# Fitting an antibody to a mixed surface on single-stranded DNA-binding protein

How do you cover a surface that is charged, polar and oily within the space of a few residues? That is the problem posed by our site on single-stranded DNA-binding protein from Pseudomonadota. Its strands set arginines and a glutamine beside tryptophan, leucine and isoleucine, with a helix nearby. Burying the hydrocarbon is generally favorable, but each polar group we cover gives up water and needs something in return.

Here is the target: MNQPRPEINQVRVAGLLERLRQRWTPDGSLAIVAELSVSRPQLGPGRASNETHQPLPVRATGDVAEQLTKLEGQYVFIEGLLRRRYYRRDGESRWGQVEIWAKSIEIMTESN

And here is the starting antibody Fv: VH: QVQLQESGPGLVKPSQTLSLTCSFSGFGGTSSDNTWGWIRQPSGKGLEWLAYIFDDGSTLYNPSLKSRLTISKDTSKNQVSLKITSVTAADTAVYFCARSHLFRLDYWGQGTLVTVSS VL: DIQMTQSTSSLSASVGDRVTITCRASQRVSYFLAWYQQKPGKAVKLLIYYEDRLQSGVPSRFSGSGSGTDYTLTISSLQQEDFATYFCQQTVKFVVTFGQGTKLEIK

Co-folded model of the target and the binder:
Amino acid sequence: MNQPRPEINQVRVAGLLERLRQRWTPDGSLAIVAELSVSRPQLGPGRASNETHQPLPVRATGDVAEQLTKLEGQYVFIEGLLRRRYYRRDGESRWGQVEIWAKSIEIMTESN
Amino acid sequence: QVQLQESGPGLVKPSQTLSLTCSFSGFGGTSSDNTWGWIRQPSGKGLEWLAYIFDDGSTLYNPSLKSRLTISKDTSKNQVSLKITSVTAADTAVYFCARSHLFRLDYWGQGTLVTVSS
Amino acid sequence: DIQMTQSTSSLSASVGDRVTITCRASQRVSYFLAWYQQKPGKAVKLLIYYEDRLQSGVPSRFSGSGSGTDYTLTISSLQQEDFATYFCQQTVKFVVTFGQGTKLEIK
Repeated sequence: MNQPRPEINQVRVAGLLERLRQRWTPDGSLAIVAELSVSRPQLGPGRASNETHQPLPVRATGDVAEQLTKLEGQYVFIEGLLRRRYYRRDGESRWGQVEIWAKSIEIMTESN
Repeated sequence: QVQLQESGPGLVKPSQTLSLTCSFSGFGGTSSDNTWGWIRQPSGKGLEWLAYIFDDGSTLYNPSLKSRLTISKDTSKNQVSLKITSVTAADTAVYFCARSHLFRLDYWGQGTLVTVSS
Repeated sequence: DIQMTQSTSSLSASVGDRVTITCRASQRVSYFLAWYQQKPGKAVKLLIYYEDRLQSGVPSRFSGSGSGTDYTLTISSLQQEDFATYFCQQTVKFVVTFGQGTKLEIK
């Protein structure tokens, strides 16, 4: 008897919340997009680039979007899902940017 | 300092296209992250939201004005534009541009009067 | 469509008075409710956003309250410069909607 294989899509990430911008979803929901600045790990030994941090794209709707409006410039902890944008252009479907769909957010008052 | 200034034709004949421009300055290093909006006010009446253009270039229009509106921006010129086609006397109003930040219209221009008359 | 109703179109008051201006939505509105002040010859000014948050540079005598369908703007001690027209505004489902405005006049 064949069982479906599990799919796991979970993200836990913390960093500096910045660049909040308003958006709009086709289902009529208001949304906010932002960037979470987190450390950029090196892939191996050697001289690293000057980029010590990387912006991770974040999207929120509903109550989480409301929370984001209060937390710009703060260190935050986000739990959510990876979600890749998908859109049509000239009759051709395309995959776009990967983003974190934030499902919960909380402030981190200790810098680490 | 932050400034928004509307520029428009003053007088437009019925059935023509009304074109408006908003010039903005003073919003700092990430002015390209802003959402811009147009709002109008007929004489002695309330405010009517017309359109937004978001930082990514996507647009949102007042559904009661349907396909008569076009909002656009030119970030190299720090300008936002609005067109209204097939105007009538009902389009006579003071027209405002404004910056929207996280669903707040926190900076407005002083407005420009447009009269639609034969 | 959500309609925002300011049932009072004009209101007379004296300096020092406590003034309340009301705004009623035809349906529950989102957290993104705001209040604006309009004076002739001047740019429209944001006073209150997110239902009850005071915009930077706005005097503390202004406050917002309410939830769901009923919202109020309160001026705790009216000053000469507060005579203006006041609008509420909401954003829900593809639509930004303003109330009709309440003109606050000196008396």

H: marks the binder's heavy chain and L: its light chain, while target residues have no prefix. Numbering runs sequentially along each chain. Every structure and every change in binding here comes from computation, not measurement.

At the start, the heavy chain lies mainly along R19 to W24, while the light chain reaches W24, L30, the stretch between them and the helix. Each round makes a mutation in the best design so far, which we call the baseline.

## Round 1: L:Y31F

We evaluate L:Y31F, which is predicted neither to help nor to hurt binding. This CDR-L1 tyrosine rests against E66 and K70 on the helix, and phenylalanine does the same. The hydroxyl seems to add little here. We keep the starting baseline.

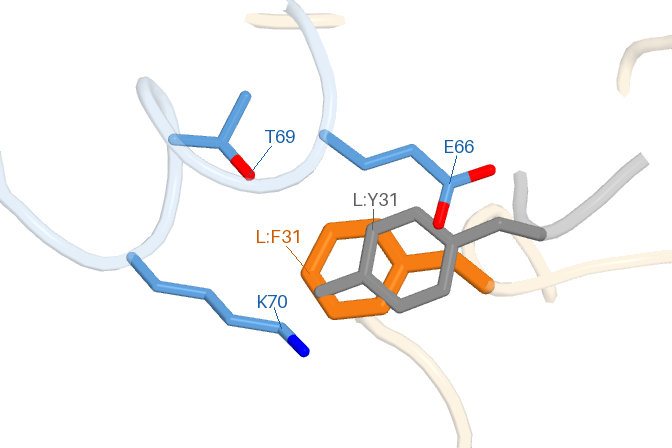
L:Y31F beside E66, T69 and K70, with the old side chain gray, the new one orange and target residues blue. The close-ups each come from a single predicted structure, whose polar contacts are dashed; a bond that most other predictions lack is treated as absent in the text.

## Round 2: H:D55F

The H:D55F variant is expected to be less able to bind. In CDR-H2, the aspartate forms salt bridges with R21 and R23. Phenylalanine lies against those arginines and V33, and H:S58 gains a hydrogen bond to R23, but these contacts apparently cannot repay the lost charge pairing. The aspartate stays.

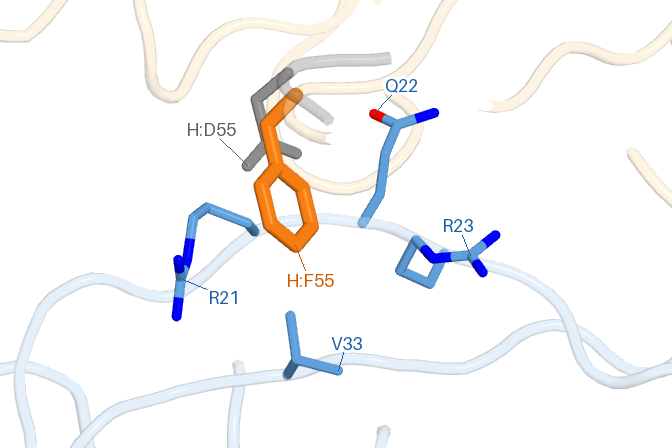
H:D55F with target residues R21, Q22, R23 and V33.

## Round 3: L:Y50P

If we introduce L:Y50P, the computed verdict is impairment. The CDR-L2 tyrosine leans on T69, whereas proline makes no lasting contact with the target. H:L102 also loses touch with R21. Both the missing ring and proline's backbone constraints could contribute, and we keep tyrosine.

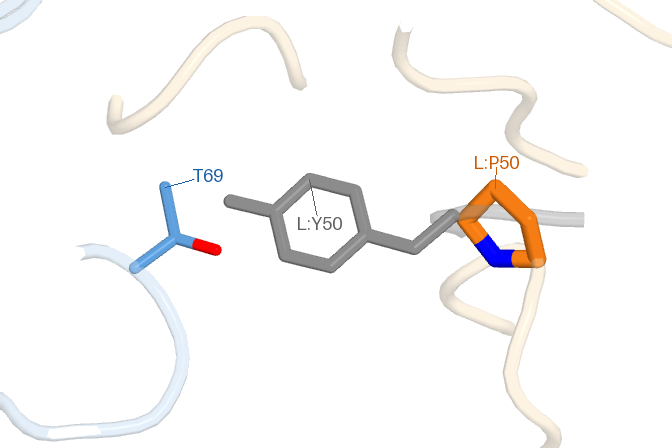
L:Y50P shown with the target's T69.

## Round 4: L:Y31A

Next we evaluate L:Y31A, which hurts predicted binding. Where tyrosine covers E66 and K70, alanine only grazes E66. Recall that phenylalanine is tolerated: the position probably needs enough side chain to reach the helix and lie along it. The baseline stands.

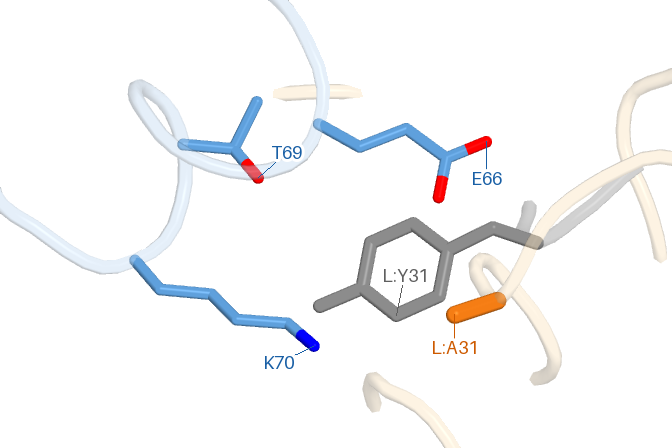
L:Y31A with E66, T69 and K70 of the target.

## Round 5: L:V92Y

L:V92Y is predicted to leave the antibody better able to bind. The CDR-L3 valine has no persistent target contact, and tyrosine merely brushes L30. The larger ring may shield the edge of that hydrophobic patch, though so light a touch hardly explains the gain. We carry L:V92Y forward in the new baseline.

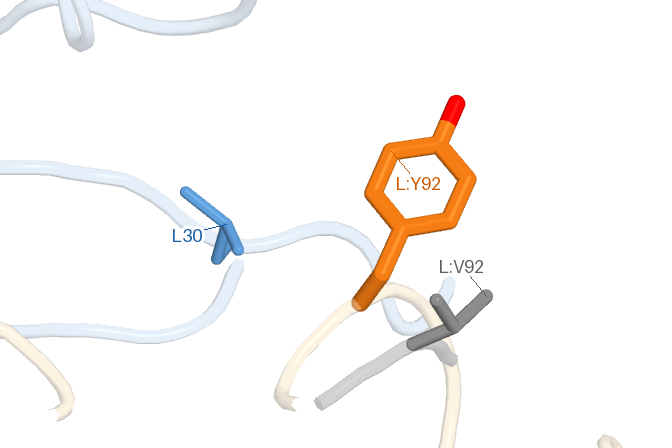
L:V92Y shown with the target's L30.

## Round 6: L:T91V

With L:T91V, the modelled verdict is weaker binding. In the current baseline, this CDR-L3 threonine sits against W24; valine contacts L30 instead. L:F94 picks up W24, but H:D55 loses its packing against R21, as L:Y31 does against T69. The two side chains are similar in size, which suggests that threonine's hydroxyl matters to how the loop sits. We retain it.

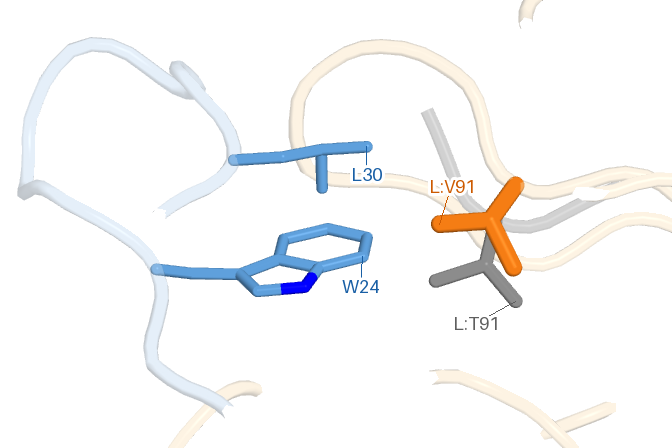
L:T91V with target residues W24 and L30.

## Round 7: L:F32G

We evaluate L:F32G, and predicted binding suffers badly. The CDR-L1 phenylalanine spans L30 on a strand and E66 and T69 on the helix. With glycine, the complex cannot be modelled reliably, so we have no new contacts to read. Removing the ring plausibly leaves a gap and loosens the loop. We keep the baseline.

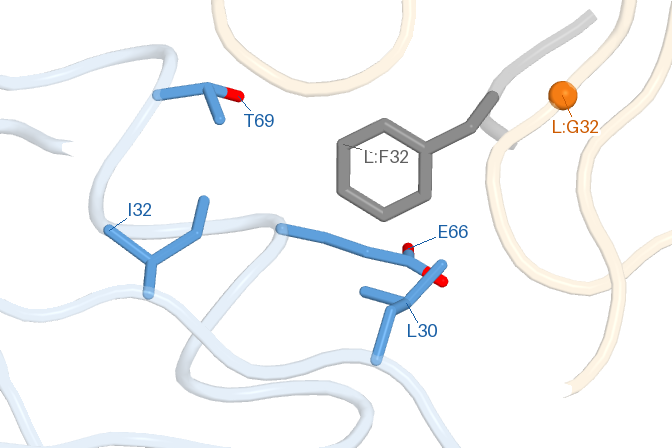
L:F32G laid onto the earlier design's pose, with L30, I32, E66 and T69.

## Round 8: L:T91N

The L:T91N variant is expected to be far less able to bind. Threonine's packing against W24 gives way to glancing contact with Q22 and W24. Elsewhere, H:F54 gains packing with R23 and L:F94 with W24, while H:D56 loses it with R23 and L:Y31 with T69. Taken with valine, this suggests that neither polarity nor a branched shape is enough alone. Threonine offers both, and it stays.

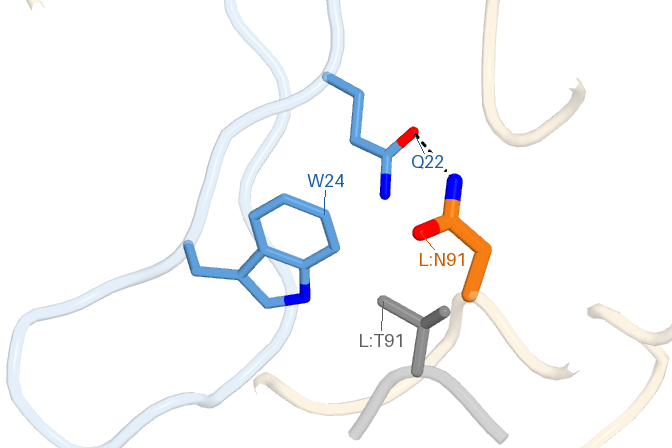
L:T91N with target residues Q22 and W24.

## Round 9: H:D56Y

Introduce H:D56Y, and the computed verdict is severe impairment. This CDR-H2 aspartate lies against R23 and forms a salt bridge with it. The tyrosine variant has no trustworthy placement on the target, so we can only infer that a bulky neutral ring is a poor substitute for that charge. We set it aside.

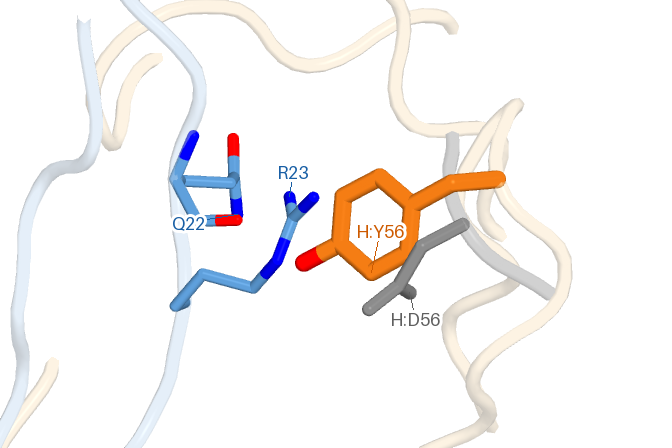
H:D56Y superimposed on the earlier design's pose, with Q22 and R23.

## Round 10: H:F103Y

We evaluate H:F103Y, which hurts modelled binding. The CDR-H3 phenylalanine nestles among Q22, L30 and I32, its backbone hydrogen-bonded to Q22. Tyrosine preserves the Q22 and L30 contacts and adds a hydrogen bond to the backbone of R23, but loses I32. The new bond may not cover the cost of burying a hydroxyl and disturbing the packing. Phenylalanine remains.

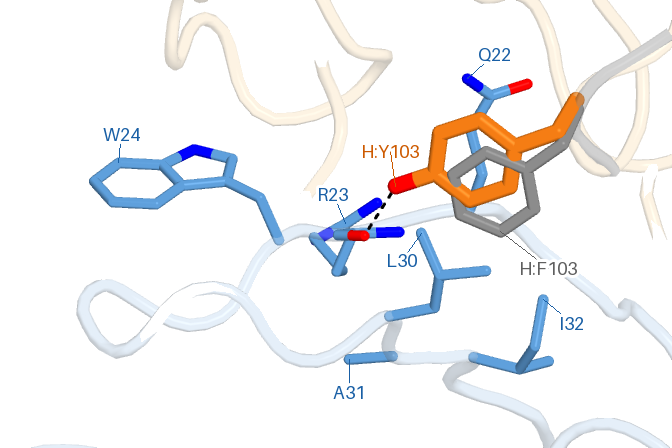
H:F103Y among Q22, R23, W24, L30, A31 and I32.

## Round 11: H:D56E

H:D56E is predicted to leave the antibody less able to bind. Glutamate keeps both the packing and the salt bridge with R23, and H:F54 gains contact with that arginine, so the contacts do not explain the loss. Perhaps the position needs a short side chain as well as a negative one. We keep aspartate.

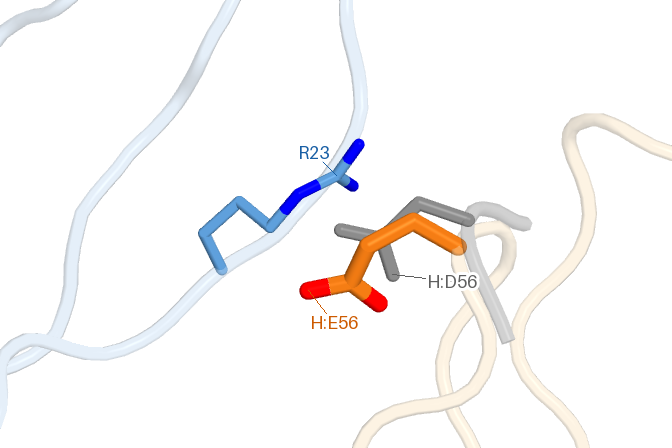
H:D56E shown with the target's R23.

## Round 12: H:S100H

If H:S100H goes in, the predicted verdict is a large loss of binding. The CDR-H3 serine hydrogen-bonds to Q22, which histidine scarcely touches. H:T35 also loses its packing against Q22, although H:F54 gains R23 and H:F103 gains T69. A rigid, polar ring may fit poorly around this glutamine. The baseline is unchanged.

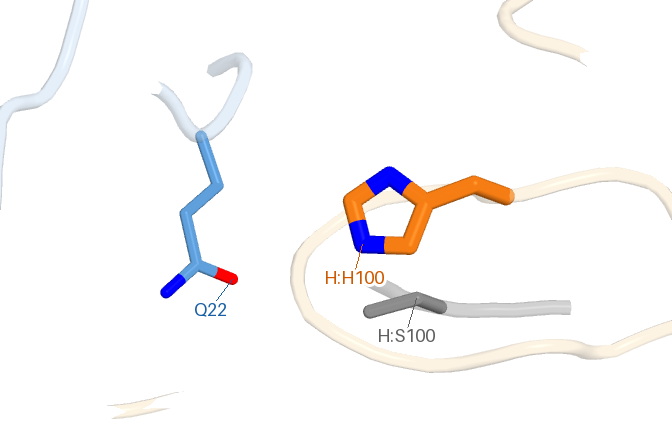
H:S100H shown with the target's Q22.

## Round 13: H:H101Y

We evaluate H:H101Y, which makes little difference to computed binding. This CDR-H3 histidine skims L20, Q22 and E72, and tyrosine trades those touches for a hydrogen bond to E72. That bond may be worth little more than the bonds to water it replaces. We stay with histidine.

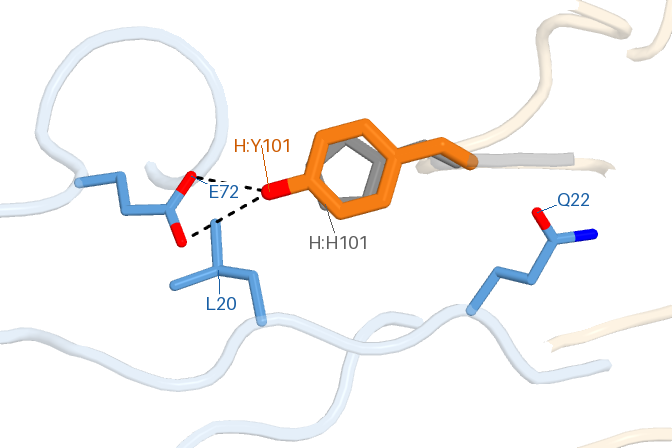
H:H101Y with target residues L20, Q22 and E72.

## Round 14: H:S100L

The H:S100L variant is expected to be better able to bind. Where serine offers a hydrogen bond to Q22, leucine bonds to it through the backbone and fits against both Q22 and W24.

The neighbors adjust too. H:T35 switches from packing against Q22 to hydrogen bonding with it, H:Y52 meets W24, and H:F54 meets R23. Meanwhile H:D56 loses packing with R23, and H:F103 loses its backbone bond to Q22. Leucine's flexible hydrocarbon probably fills this space in a way that histidine's ring cannot. H:S100L joins L:V92Y in the baseline.

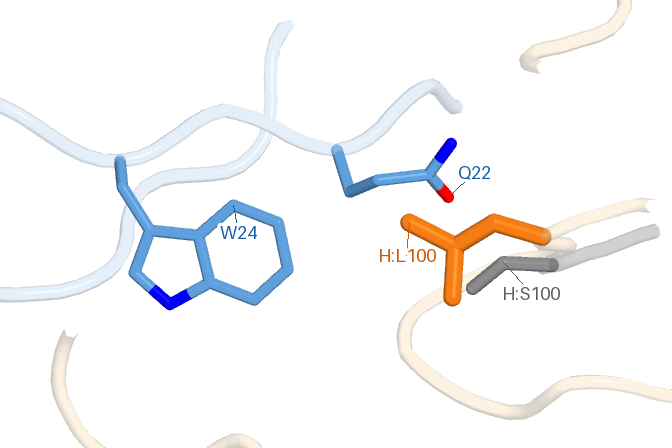
H:S100L with target residues Q22 and W24.

## Round 15: L:F94L

With L:F94L, the computed verdict is essentially no change. Either CDR-L3 residue lies against W24 and G28 and shares a backbone-to-backbone hydrogen bond with G28. Aromaticity seems unnecessary for that job, but with no gain we keep phenylalanine.

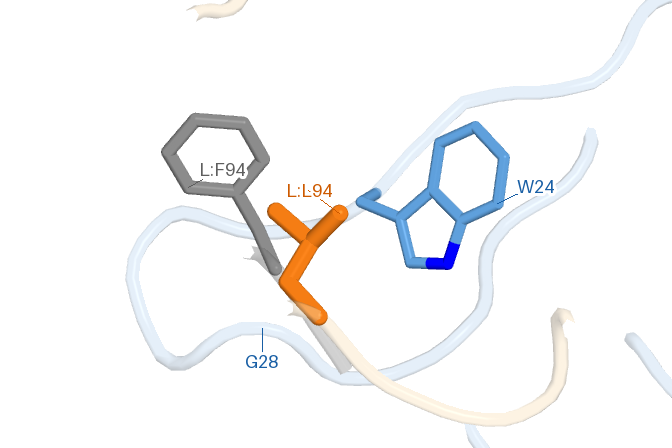
L:F94L with target residues W24 and G28.

## Round 16: H:F54L

We evaluate H:F54L, which weakens predicted binding. The CDR-H2 ring stretches across Q22, R23 and W24, whereas leucine reaches only R23. L:Y92 settles against L30, but L:T91 loses its packing with W24. The swap tolerated at L:F94 is costly here, probably because this position uses the ring's full breadth. Phenylalanine stays.

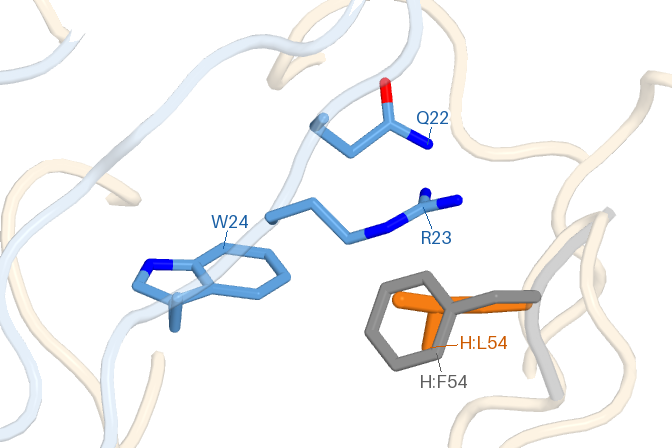
H:F54L with Q22, R23 and W24 of the target.

## Round 17: L:Y92F

The L:Y92F variant is predicted to be about as able to bind as the baseline. Both rings make only faint contact with W24, G28 and L30. Any advantage over valine therefore seems to come from the ring rather than the hydroxyl. We retain tyrosine.

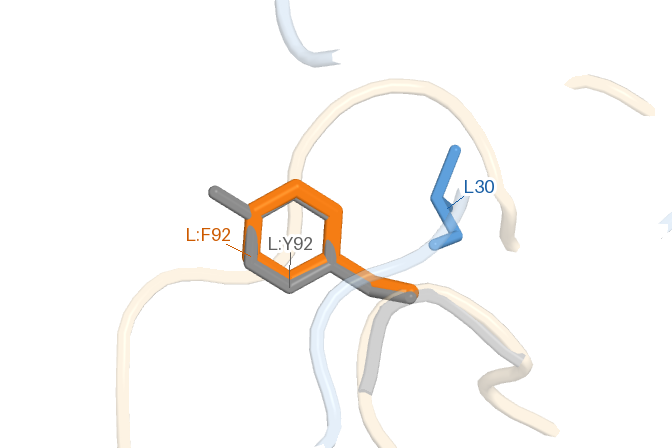
L:Y92F shown with the target's L30.

## The design with L:V92Y and H:S100L

Our best design carries L:V92Y and H:S100L. It is predicted to bind better than the starting antibody, and its interface is modelled with confidence.

Here is its sequence: VH: QVQLQESGPGLVKPSQTLSLTCSFSGFGGTSSDNTWGWIRQPSGKGLEWLAYIFDDGSTLYNPSLKSRLTISKDTSKNQVSLKITSVTAADTAVYFCARLHLFRLDYWGQGTLVTVSS VL: DIQMTQSTSSLSASVGDRVTITCRASQRVSYFLAWYQQKPGKAVKLLIYYEDRLQSGVPSRFSGSGSGTDYTLTISSLQQEDFATYFCQQTYKFVVTFGQGTKLEIK

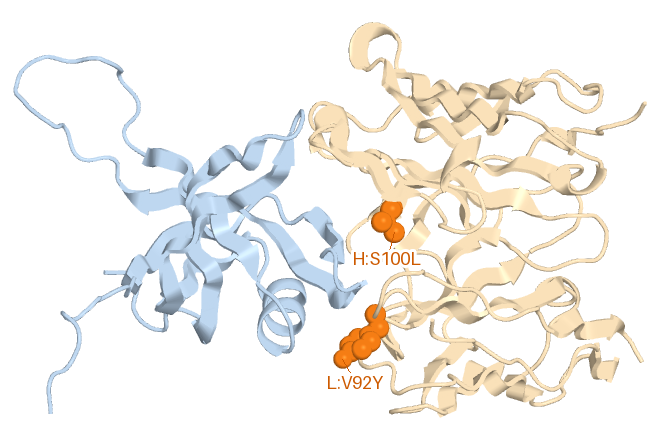
The whole final complex, with the target pale blue, the binder pale orange and side chains that differ from the start as orange spheres.

So what does this target want? At the arginines, the predictions favor short acidic side chains: H:D55 for R21 and R23, and H:D56 for R23. H:D33 also pairs with R19, though no round tests it.

Around Q22 and W24, they favor closely fitted hydrophobic groups, with leucine at H:100 and phenylalanines at H:54 and H:103, the latter also covering L30 and I32. The small, polar L:T91 completes that fit. Elsewhere on the light chain, they favor rings: L:F32 against L30, L:Y31 and L:Y50 against the helix, and either tyrosine or phenylalanine at L:92. There is some latitude, with phenylalanine tolerated at L:31, leucine at L:94 and tyrosine at H:101.

The predictions argue against trading the CDR-H2 aspartates for aromatics, lengthening H:D56, stripping away the rings that face L30 and the helix, putting histidine at H:100, or replacing L:T91 with valine or asparagine. Nor do they reward an extra hydrogen bond for its own sake. They favor a binder that keeps the arginines paired while fitting snugly around the glutamine and tryptophan.